# Designing an antibody Fv against a UK114-like ribonuclease

Target, ribonuclease UK114-like from Malacalcyonacea: MLVSKFTDSKHGEWYGYLNEKGELTHRFKGGPFKGCFHVPPAGPYSQAIVADRTIYVAGQIGLDPKDSKFVGEDIQSQTRQCLNNIKSILEAGESSLEKVVKVTVYLADINDYNEMNKVYSEFFHVAKPARVALEVANLPKSARVEIDAIGMVGDVIMDNAQANL

Starting Fv, with heavy (HC) and light (LC) chains each numbered sequentially: VH: EVQLVESGGGVVQPGRSLRLSCAASGFEFEYAEMHWVRQAPGRGLEWVAVIINDNGIKHYVDSVKGRFTISRDNSKNTLYLQMNSLRAEDTAVYFCASTKDPDSNYLEYWGQGTLVTVSS VL: DIQMTQSPSSLSASVGDRVTITCRASQSISRSLNWYQQKPGKAPNLLIFAAKNLHSGVPSRFSGSGSGTEFTLTISSLQPEDFAAYYCLQMSGSTGTFGQGTRLEIK

The predicted pose of the binder on its target:
């Protein structure tokens, strides 16, 4: 298996696995996410990494991707922008909110949990990924909330969870 | 060992231009958000501008929008402030200031300032 | 557009006194407030970040409190070297607003 670098007009630079005949068998994105659509890199890490069929989205805070300002100081506005940023990154990685399997929610104040959860439920009412929510001492930029996600890329069979448990 | 050293201050007439520089050392400049903060004689501190990444996202206080341009050269670890159409109210000591890293929202490192005087 | 109102504008106190300086934000800023000390002719020095966290090397007599819209800086036992100007700084994301400042004079 050979890892090779690729470029296309939709996603910029990305990496893929090639078989012994040089045929593309898998795609993933590593390094800085080029041509990513409006959330700039915030440090020495990528917005997302795709490995095999899994996308790992870096923690997002409620910054507007166009100007790097908080969209609002309230928990509702920041949660909404976190989830919109995650959605955009997933779509750039050929995933979607419906393909998310794990979410971690970091709160600056656990008393924001209920208001955060109202907004969260707007985004994850169909796909209900495994989730943890916890309070932390400080968040980047003194954000009120930070959210990361792990999802699947490519075609995913969406089973009824009740049928499988 | 962290140093921020401003230069380029001086006396200029209203309507003229001046370019400030800030030489940085002793920290990871390329990951820092770089700021200008000014202080008029006998007055309080005023935040002026930020550049978040290399010639990318910039923000300004309203009173300088359209007249001042912040920029940086990561290969030279240098921050700049191009000040055009200077007014008497721009008279101040200009400080270069920096966050420690992209996750911080506080100004950790400060220069000692350079004086800009705008007068006839 | 977040406005910061700092009070008092000046304060006189004696060595050993407990001193409190207040900043109010026009809307909630959670914990995104920092405190600075500035001696005459010098650059500001960070005292407290994220409302409550003491910066490295700052004496333990300094403390910060608050969240939302009201924040305080407290000096529990004033020392002669604490004669300075004090400023709060709100930073939302990467942009900032200073309070007007408090001049602390020691009697």
């Amino acid at each position: 298996m050979l890892v090779s670098k690729f470029t296309d007009s939709k996603h910029g630079e990305w990496y893929g696995y090639l078989n012994e005949k040089g045929e593309l068998t898998h795609r993933f994105k590593g390094g800085p996410f080029k041509g990513c659509f409006h959330v700039p890199p915030a440090g020495p890490y990528s917005q997302a990494i795709v490995a095999d069929r899994t996308i790992y989205v870096a923690g997002q805070i409620g910054l507007d991707p166009k100007d790097s300002k908080f969209v609002g100081e309230d928990i509702q506005s920041q949660t909404r922008q976190c989830l919109n940023n995650i959605k955009s990154i997933l779509e750039a990685g050929e995933s979607s909110l419906e393909k998310v399997v794990k979410v971690t929610v970091y709160l600056a104040d656990i008393n924001d949990y209920n208001e955060m959860n109202k907004v969260y439920s707007e985004f994850f009412h169909v796909a209900k990924p495994a989730r943890v929510a916890l309070e932390v001492a400080n968040l980047p930029k003194s954000a009120r909330v930070e959210i990361d996600a792990i999802g699947m890329v490519g075609d995913v069979i969406m089973d009824n969870a009740q049928a499988n448990l | 060992e962290v140093q921020l050293v401003e230069s380029g201050g001086g006396v200029v007439q209203p309507g003229r231009s001046l370019r400030l520089s800030c030489a940085a050392s002793g920290f990871e400049f390329e990951y820092a958000e770089m700021h200008w903060v000014r202080q008029a004689p006998g007055r309080g501190l005023e935040w002026v501008a930020v550049i978040i990444n290399d010639n990318g996202i910039k923000h300004y206080v309203d009173s300088v929008k359209g007249r001042f341009t912040i920029s940086r050269d990561n290969s030279k670890n240098t921050l700049y402030l191009q000040m055009n159409s200077l007014r008497a109210e721009d008279t101040a000591v200009y400080f270069c200031a920096s966050t420690k890293d992209p996750d911080s929202n506080y100004l950790e490192y400060w220069g000692q300032g350079t004086l800009v005087t705008v007068s006839s | 557009d977040i406005q910061m109102t700092q009070s008092p504008s000046s304060l006189s106190a004696s060595v050993g006194d407990r001193v409190t300086i207040t900043c109010r934000a026009s809307q909630s800023i959670s914990r995104s407030l920092n405190w600075y000390q500035q001696k005459p002719g010098k650059a500001p020095n960070l005292l407290i970040f994220a409302a409550k966290n003491l910066h490295s090397g700052v004496p333990s007599r300094f403390s910060g409190s608050g969240s939302g819209t009201e924040f305080t800086l407290t000096i529990s036992s004033l020392q002669p070297e604490d004669f300075a100007a004090y400023y709060c700084l709100q930073m939302s994301g990467s942009t900032g607003t200073f309070g007007q400042g408090t001049r602390l004079e020691i009697k």

All structures here are computed models, and the binding outcomes are predicted from them rather than measured.

## 1. LC G93L

LC G93L, in CDR-L3, causes a large predicted loss of affinity. The glycine lies just within reach of target L63, S68, F70 and K141, and the mutant cannot be placed reliably on the target. Leucine probably needs more room than this site offers. The starting design remains the running best.

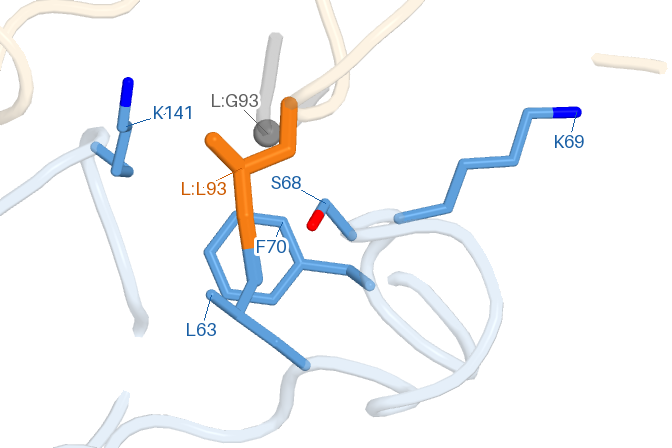
LC G93L near target L63, S68, F70 and K141, with the old residue gray, the new one orange and the target's residues blue. Dashes in these pictures mark polar contacts in a single prediction; the text follows the consensus of the predictions, so the two can differ.

## 2. HC I57L with LC R31Y, S32R and S92P

Predicted affinity decreases sharply when HC I57L joins LC R31Y, S32R and S92P. Originally, HC I57 rests against target D67, LC R31 hydrogen-bonds to the backbone of target A108, and LC S92 bonds to target E73. Proline lacks serine's hydroxyl, and arginine at LC 32 could crowd target S142. With no dependable model of the complex, the cause stays open.

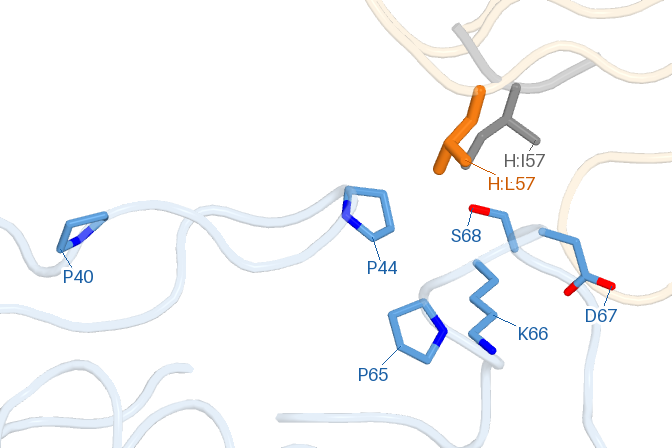
HC I57L beside target P40, K66, D67 and S68.

## 3. HC I57F, S104T and N105Y with LC I29L

HC I57F, S104T and N105Y with LC I29L leave predicted affinity about level. In CDR-H2, HC F57 spreads over target P40, K66, D67 and S68. In CDR-H3, HC 104 and 105 give up their hydrogen bonds to target K141 and S142, though the tyrosine lies against both. Elsewhere, LC S28 gains a bond to target R144, and LC S94 to target K141. These changes may cancel, and none is kept.

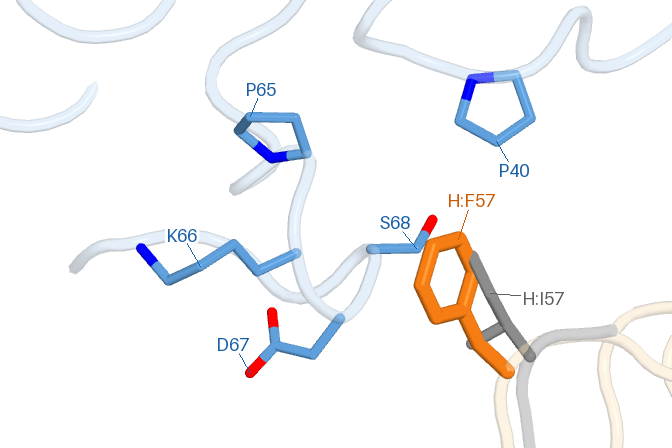
HC I57F with target P40 and P65 through S68.

## 4. HC N55E with LC S94G

Pairing HC N55E in CDR-H2 with LC S94G in CDR-L3 makes little difference to predicted affinity. Neither residue at HC 55 holds a contact, and LC S94 only grazes target S68 and K141, so glycine seems to sacrifice little. The running best stands.

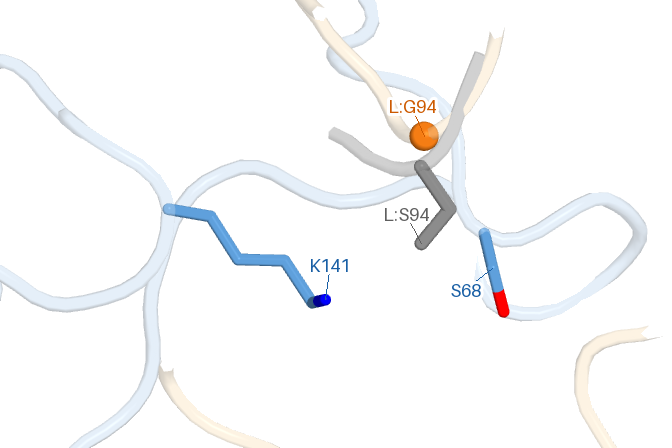
LC S94G near target S68 and K141.

## 5. HC I57V and N105D with LC S32L and S94E

HC I57V and N105D with LC S32L and S94E bring a large predicted loss, and no convincing complex emerges. HC N105 normally hydrogen-bonds to target S142 and the backbone of target K141. Aspartate has a similar shape, but its charged side chain cannot donate a hydrogen bond. That is one plausible cause, although the other mutations could also be responsible.

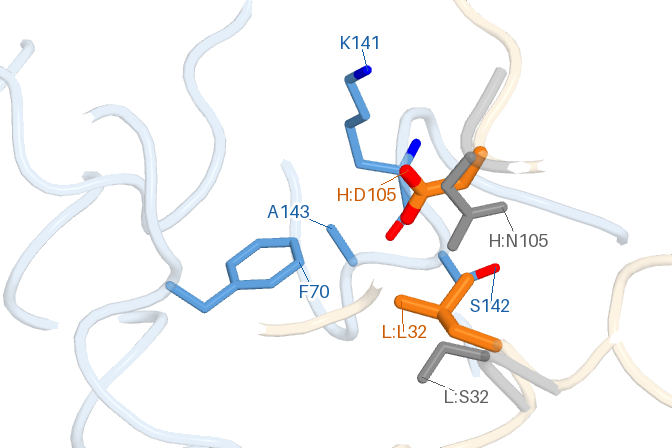
HC N105D and LC S32L, overlaid on the earlier pose, with target F70, K141, S142 and A143.

## 6. HC P102A with LC S94G

Predicted affinity holds steady with HC P102A and LC S94G. Like proline, HC A102 touches target A42 and bonds through its backbone to target K141, suggesting that this CDR-H3 position does not need the ring. LC 94 remains marginal, and neither mutation is retained.

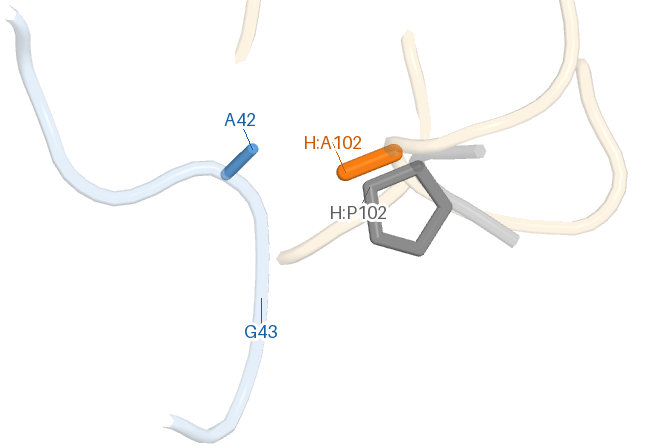
HC P102A beside target A42 and G43.

## 7. LC S30Y

With LC S30Y, in CDR-L1, predicted affinity increases. Serine contacts only target R144, whereas tyrosine also reaches target A108. The broad ring probably buries more surface against the alanine and the arginine's long side chain. This mutant becomes the running best.

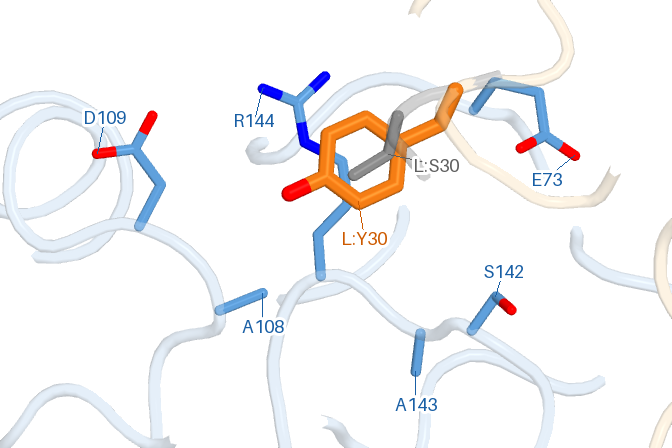
LC S30Y among target E73, A108, D109 and R144.

## 8. HC N55V and P102E

HC N55V and P102E yield no appreciable predicted change. The valine finds target P40. In the running best, HC P102 now sits against target G43; glutamate adds target A42 and Y45 but loses the backbone bond to target K141. The extra packing may merely offset that loss, and the pair is set aside.

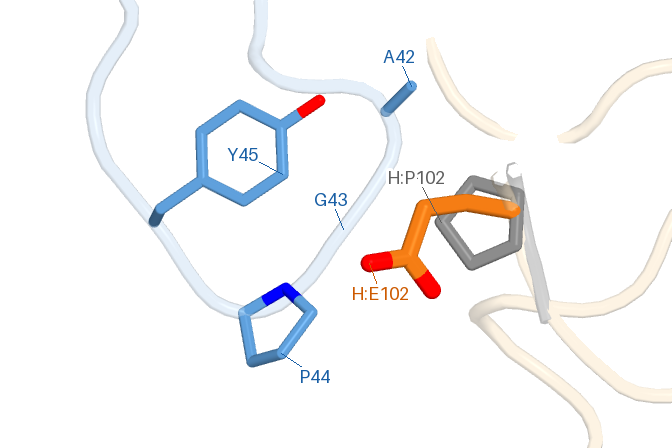
HC P102E alongside target A42 through Y45.

## 9. HC P102E, D103F, S104W and E108A

Changing CDR-H3 through HC P102E, D103F, S104W and E108A gives a predicted gain. Where HC D103 meets target P140, phenylalanine covers target N138, L139 and P140, preserving the backbone-to-backbone bond with target K141. HC W104 leans on target N138, though serine's backbone bond to target K141 is absent in this model. HC E102 contacts target A42 and G43 and keeps its backbone bond, while HC 108 makes no lasting contact either way.

Aromatic packing plausibly helps, but no mutation is tested alone. All four enter the running best.

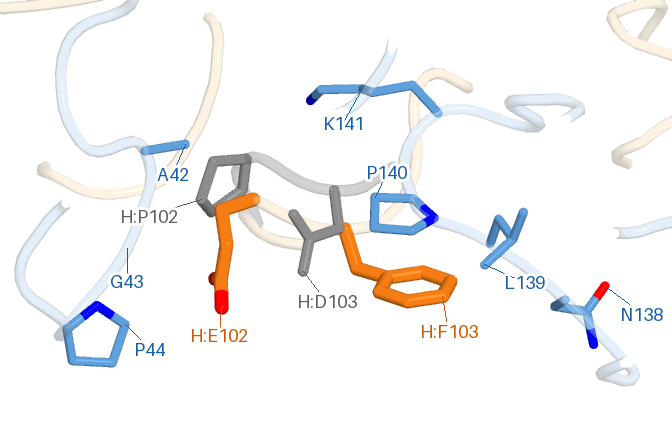
HC P102E and D103F with target A42 through P44 and N138 through K141.

## 10. HC W104S with LC Y30S, R31K and S94G

A large predicted loss follows HC W104S with LC Y30S, R31K and S94G. HC S104 bonds through its backbone to target K141 but leaves target N138, and LC S30 loses the packing against target A108 and R144. Lysine at LC 31 drops a faint contact with target A108. Removing both aromatic rings is the likeliest explanation, consistent with mutant 7.

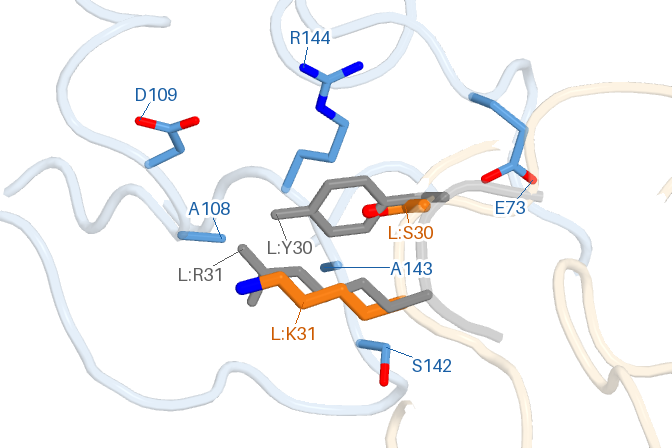
LC Y30S and R31K near target E73, A108, D109 and R144.

## 11. HC Y31F and E33H

HC Y31F and E33H, in CDR-H1, decrease predicted affinity. Phenylalanine preserves tyrosine's contacts with target G43 and P44. Histidine, lacking a negative charge, loses the salt bridge to target K141, and HC N105 loses its bond to that lysine's backbone. The weaker hold on target K141 probably outweighs a new bond from LC S94 to the backbone of target S68.

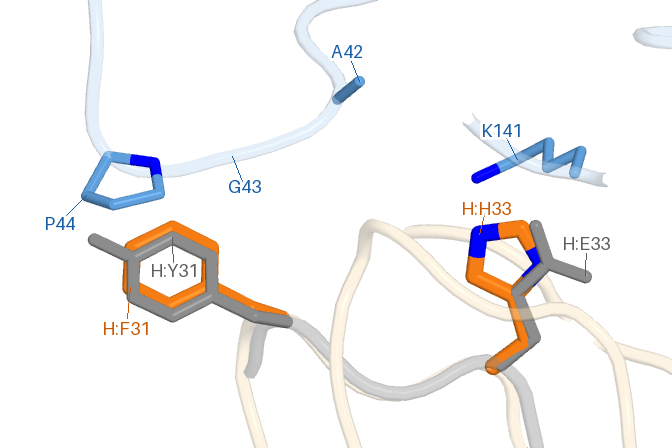
HC Y31F and E33H with target G43, P44 and K141.

## 12. LC M91L

After LC M91L, in CDR-L3, predicted affinity is essentially unchanged. Neither hydrophobic side chain engages the target consistently, which may explain the tolerance. The running best keeps methionine.

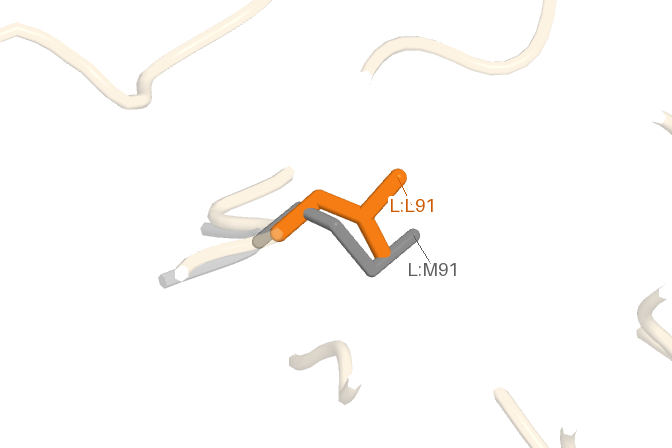
LC M91L, with no target residue near enough to draw.

## 13. HC N55V with LC G93A

HC N55V and LC G93A together increase predicted affinity. Alanine turns a glancing contact with target F70 into close packing, while HC V55 only brushes target P40. Alongside mutant 1, this suggests space at LC 93 for a methyl group but not for leucine. The valine may contribute too, and both mutations are carried forward.

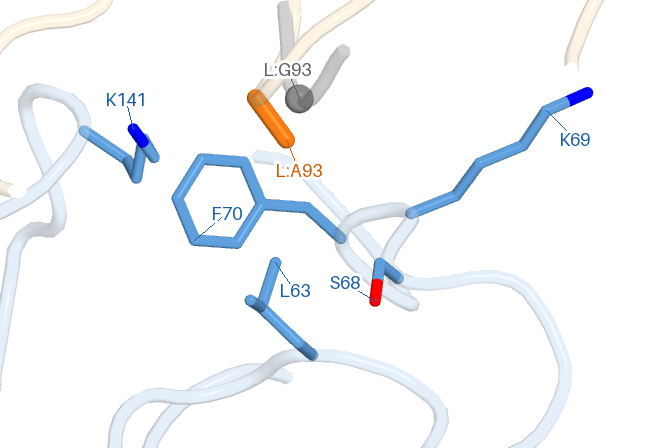
LC G93A among target L63, S68, F70 and K141.

## 14. HC E102L

HC E102L produces a predicted loss. Leucine still touches target A42, but the contact with target G43 and the backbone bond to target K141 disappear. Since proline, alanine and glutamate are tolerated earlier, leucine's branched bulk may shift CDR-H3. The missing bond is an incomplete explanation, because mutant 8 also lacks it.

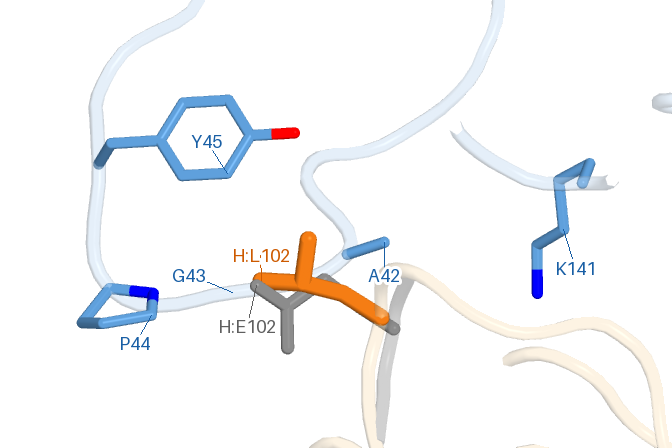
HC E102L near target A42, G43, Y45 and K141.

## 15. HC I52Y, H59K and F103S with LC S32T

With HC I52Y, H59K and F103S plus LC S32T, predicted affinity decreases steeply. The mutations remove the ring covering target N138 through P140, along with the CDR-H2 histidine that bonds to the backbone of target D67 and touches target K69. Tyrosine at HC 52 might also crowd target D67 and S68. The mutant's placement is too uncertain to separate these possibilities.

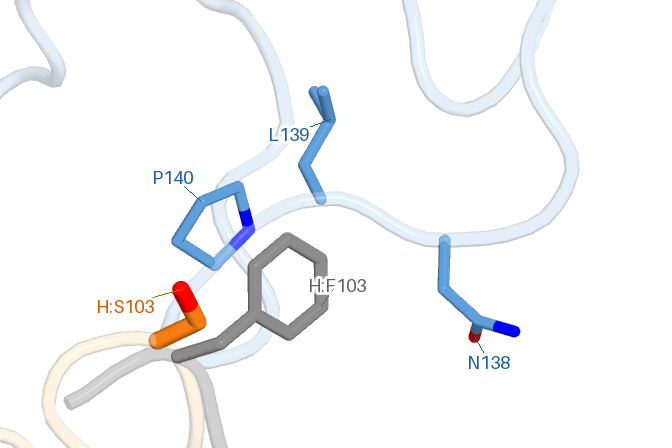
HC F103S beside target N138, L139 and P140.

## 16. HC I52L and F103Q

The result of HC I52L and F103Q is a predicted loss. Glutamine retains target P140 and the backbone bond with target K141, but no longer covers target N138 and L139. HC I57 also loses target S68, and HC W104 loses a backbone bond to target K141 present in the running best. A polar amide probably substitutes poorly for the ring, though the peripheral HC I52L could act indirectly.

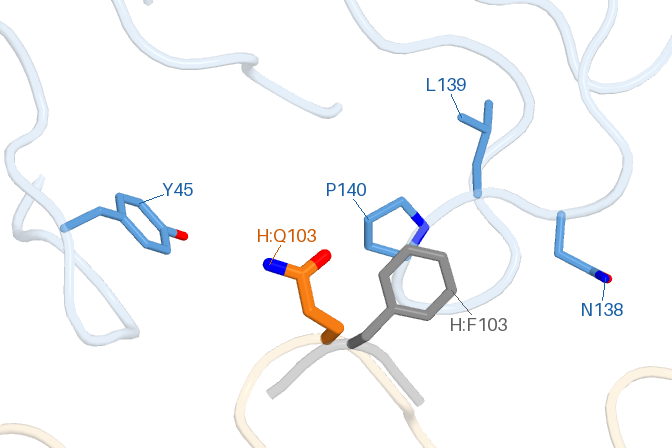
HC F103Q with target Y45, N138, L139 and P140.

## The resulting design and the target's preferences

Mutant 13 is the overall best, with a large predicted gain over the start. It carries HC N55V, P102E, D103F, S104W and E108A, plus LC S30Y and G93A, and its interface is modeled with confidence.

Final sequence: VH: EVQLVESGGGVVQPGRSLRLSCAASGFEFEYAEMHWVRQAPGRGLEWVAVIINDVGIKHYVDSVKGRFTISRDNSKNTLYLQMNSLRAEDTAVYFCASTKDEFWNYLAYWGQGTLVTVSS VL: DIQMTQSPSSLSASVGDRVTITCRASQSIYRSLNWYQQKPGKAPNLLIFAAKNLHSGVPSRFSGSGSGTEFTLTISSLQPEDFAAYYCLQMSASTGTFGQGTRLEIK

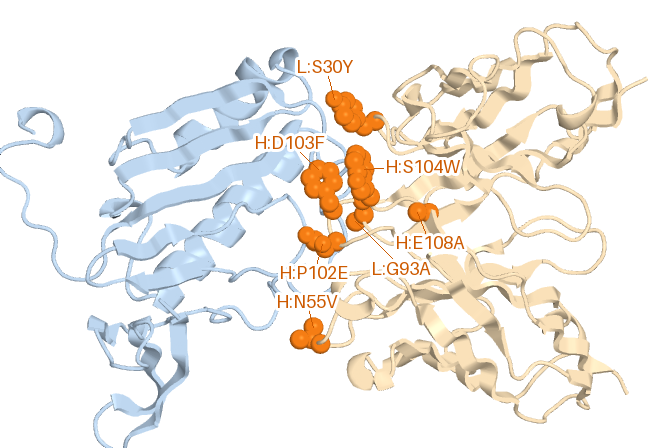
The whole final complex, with the target pale blue, the binder pale orange and side chains that differ from the start as orange spheres.

The predictions favor a binder that surrounds target K141, using an acidic side chain at HC 33, backbone hydrogen bonds from HC 102 through 104, and asparagine at HC 105, where tyrosine also appears tolerable. Other polar contacts in the model link HC H59 to target D67, LC R31 to target D109 and LC S92 to target E73, though none is tested alone.

Around that center, they favor aromatic side chains: HC 103 and 104 over target N138 through P140, LC 30 against target A108 and R144, and a ring retained at HC 31 against target G43 and P44. Beside target F70, a small alanine suits LC 93.

They argue against leucine at LC 93 or HC 102, and against combinations that remove the HC 33 charge or replace the rings at HC 103, HC 104 and LC 30 with smaller polar side chains.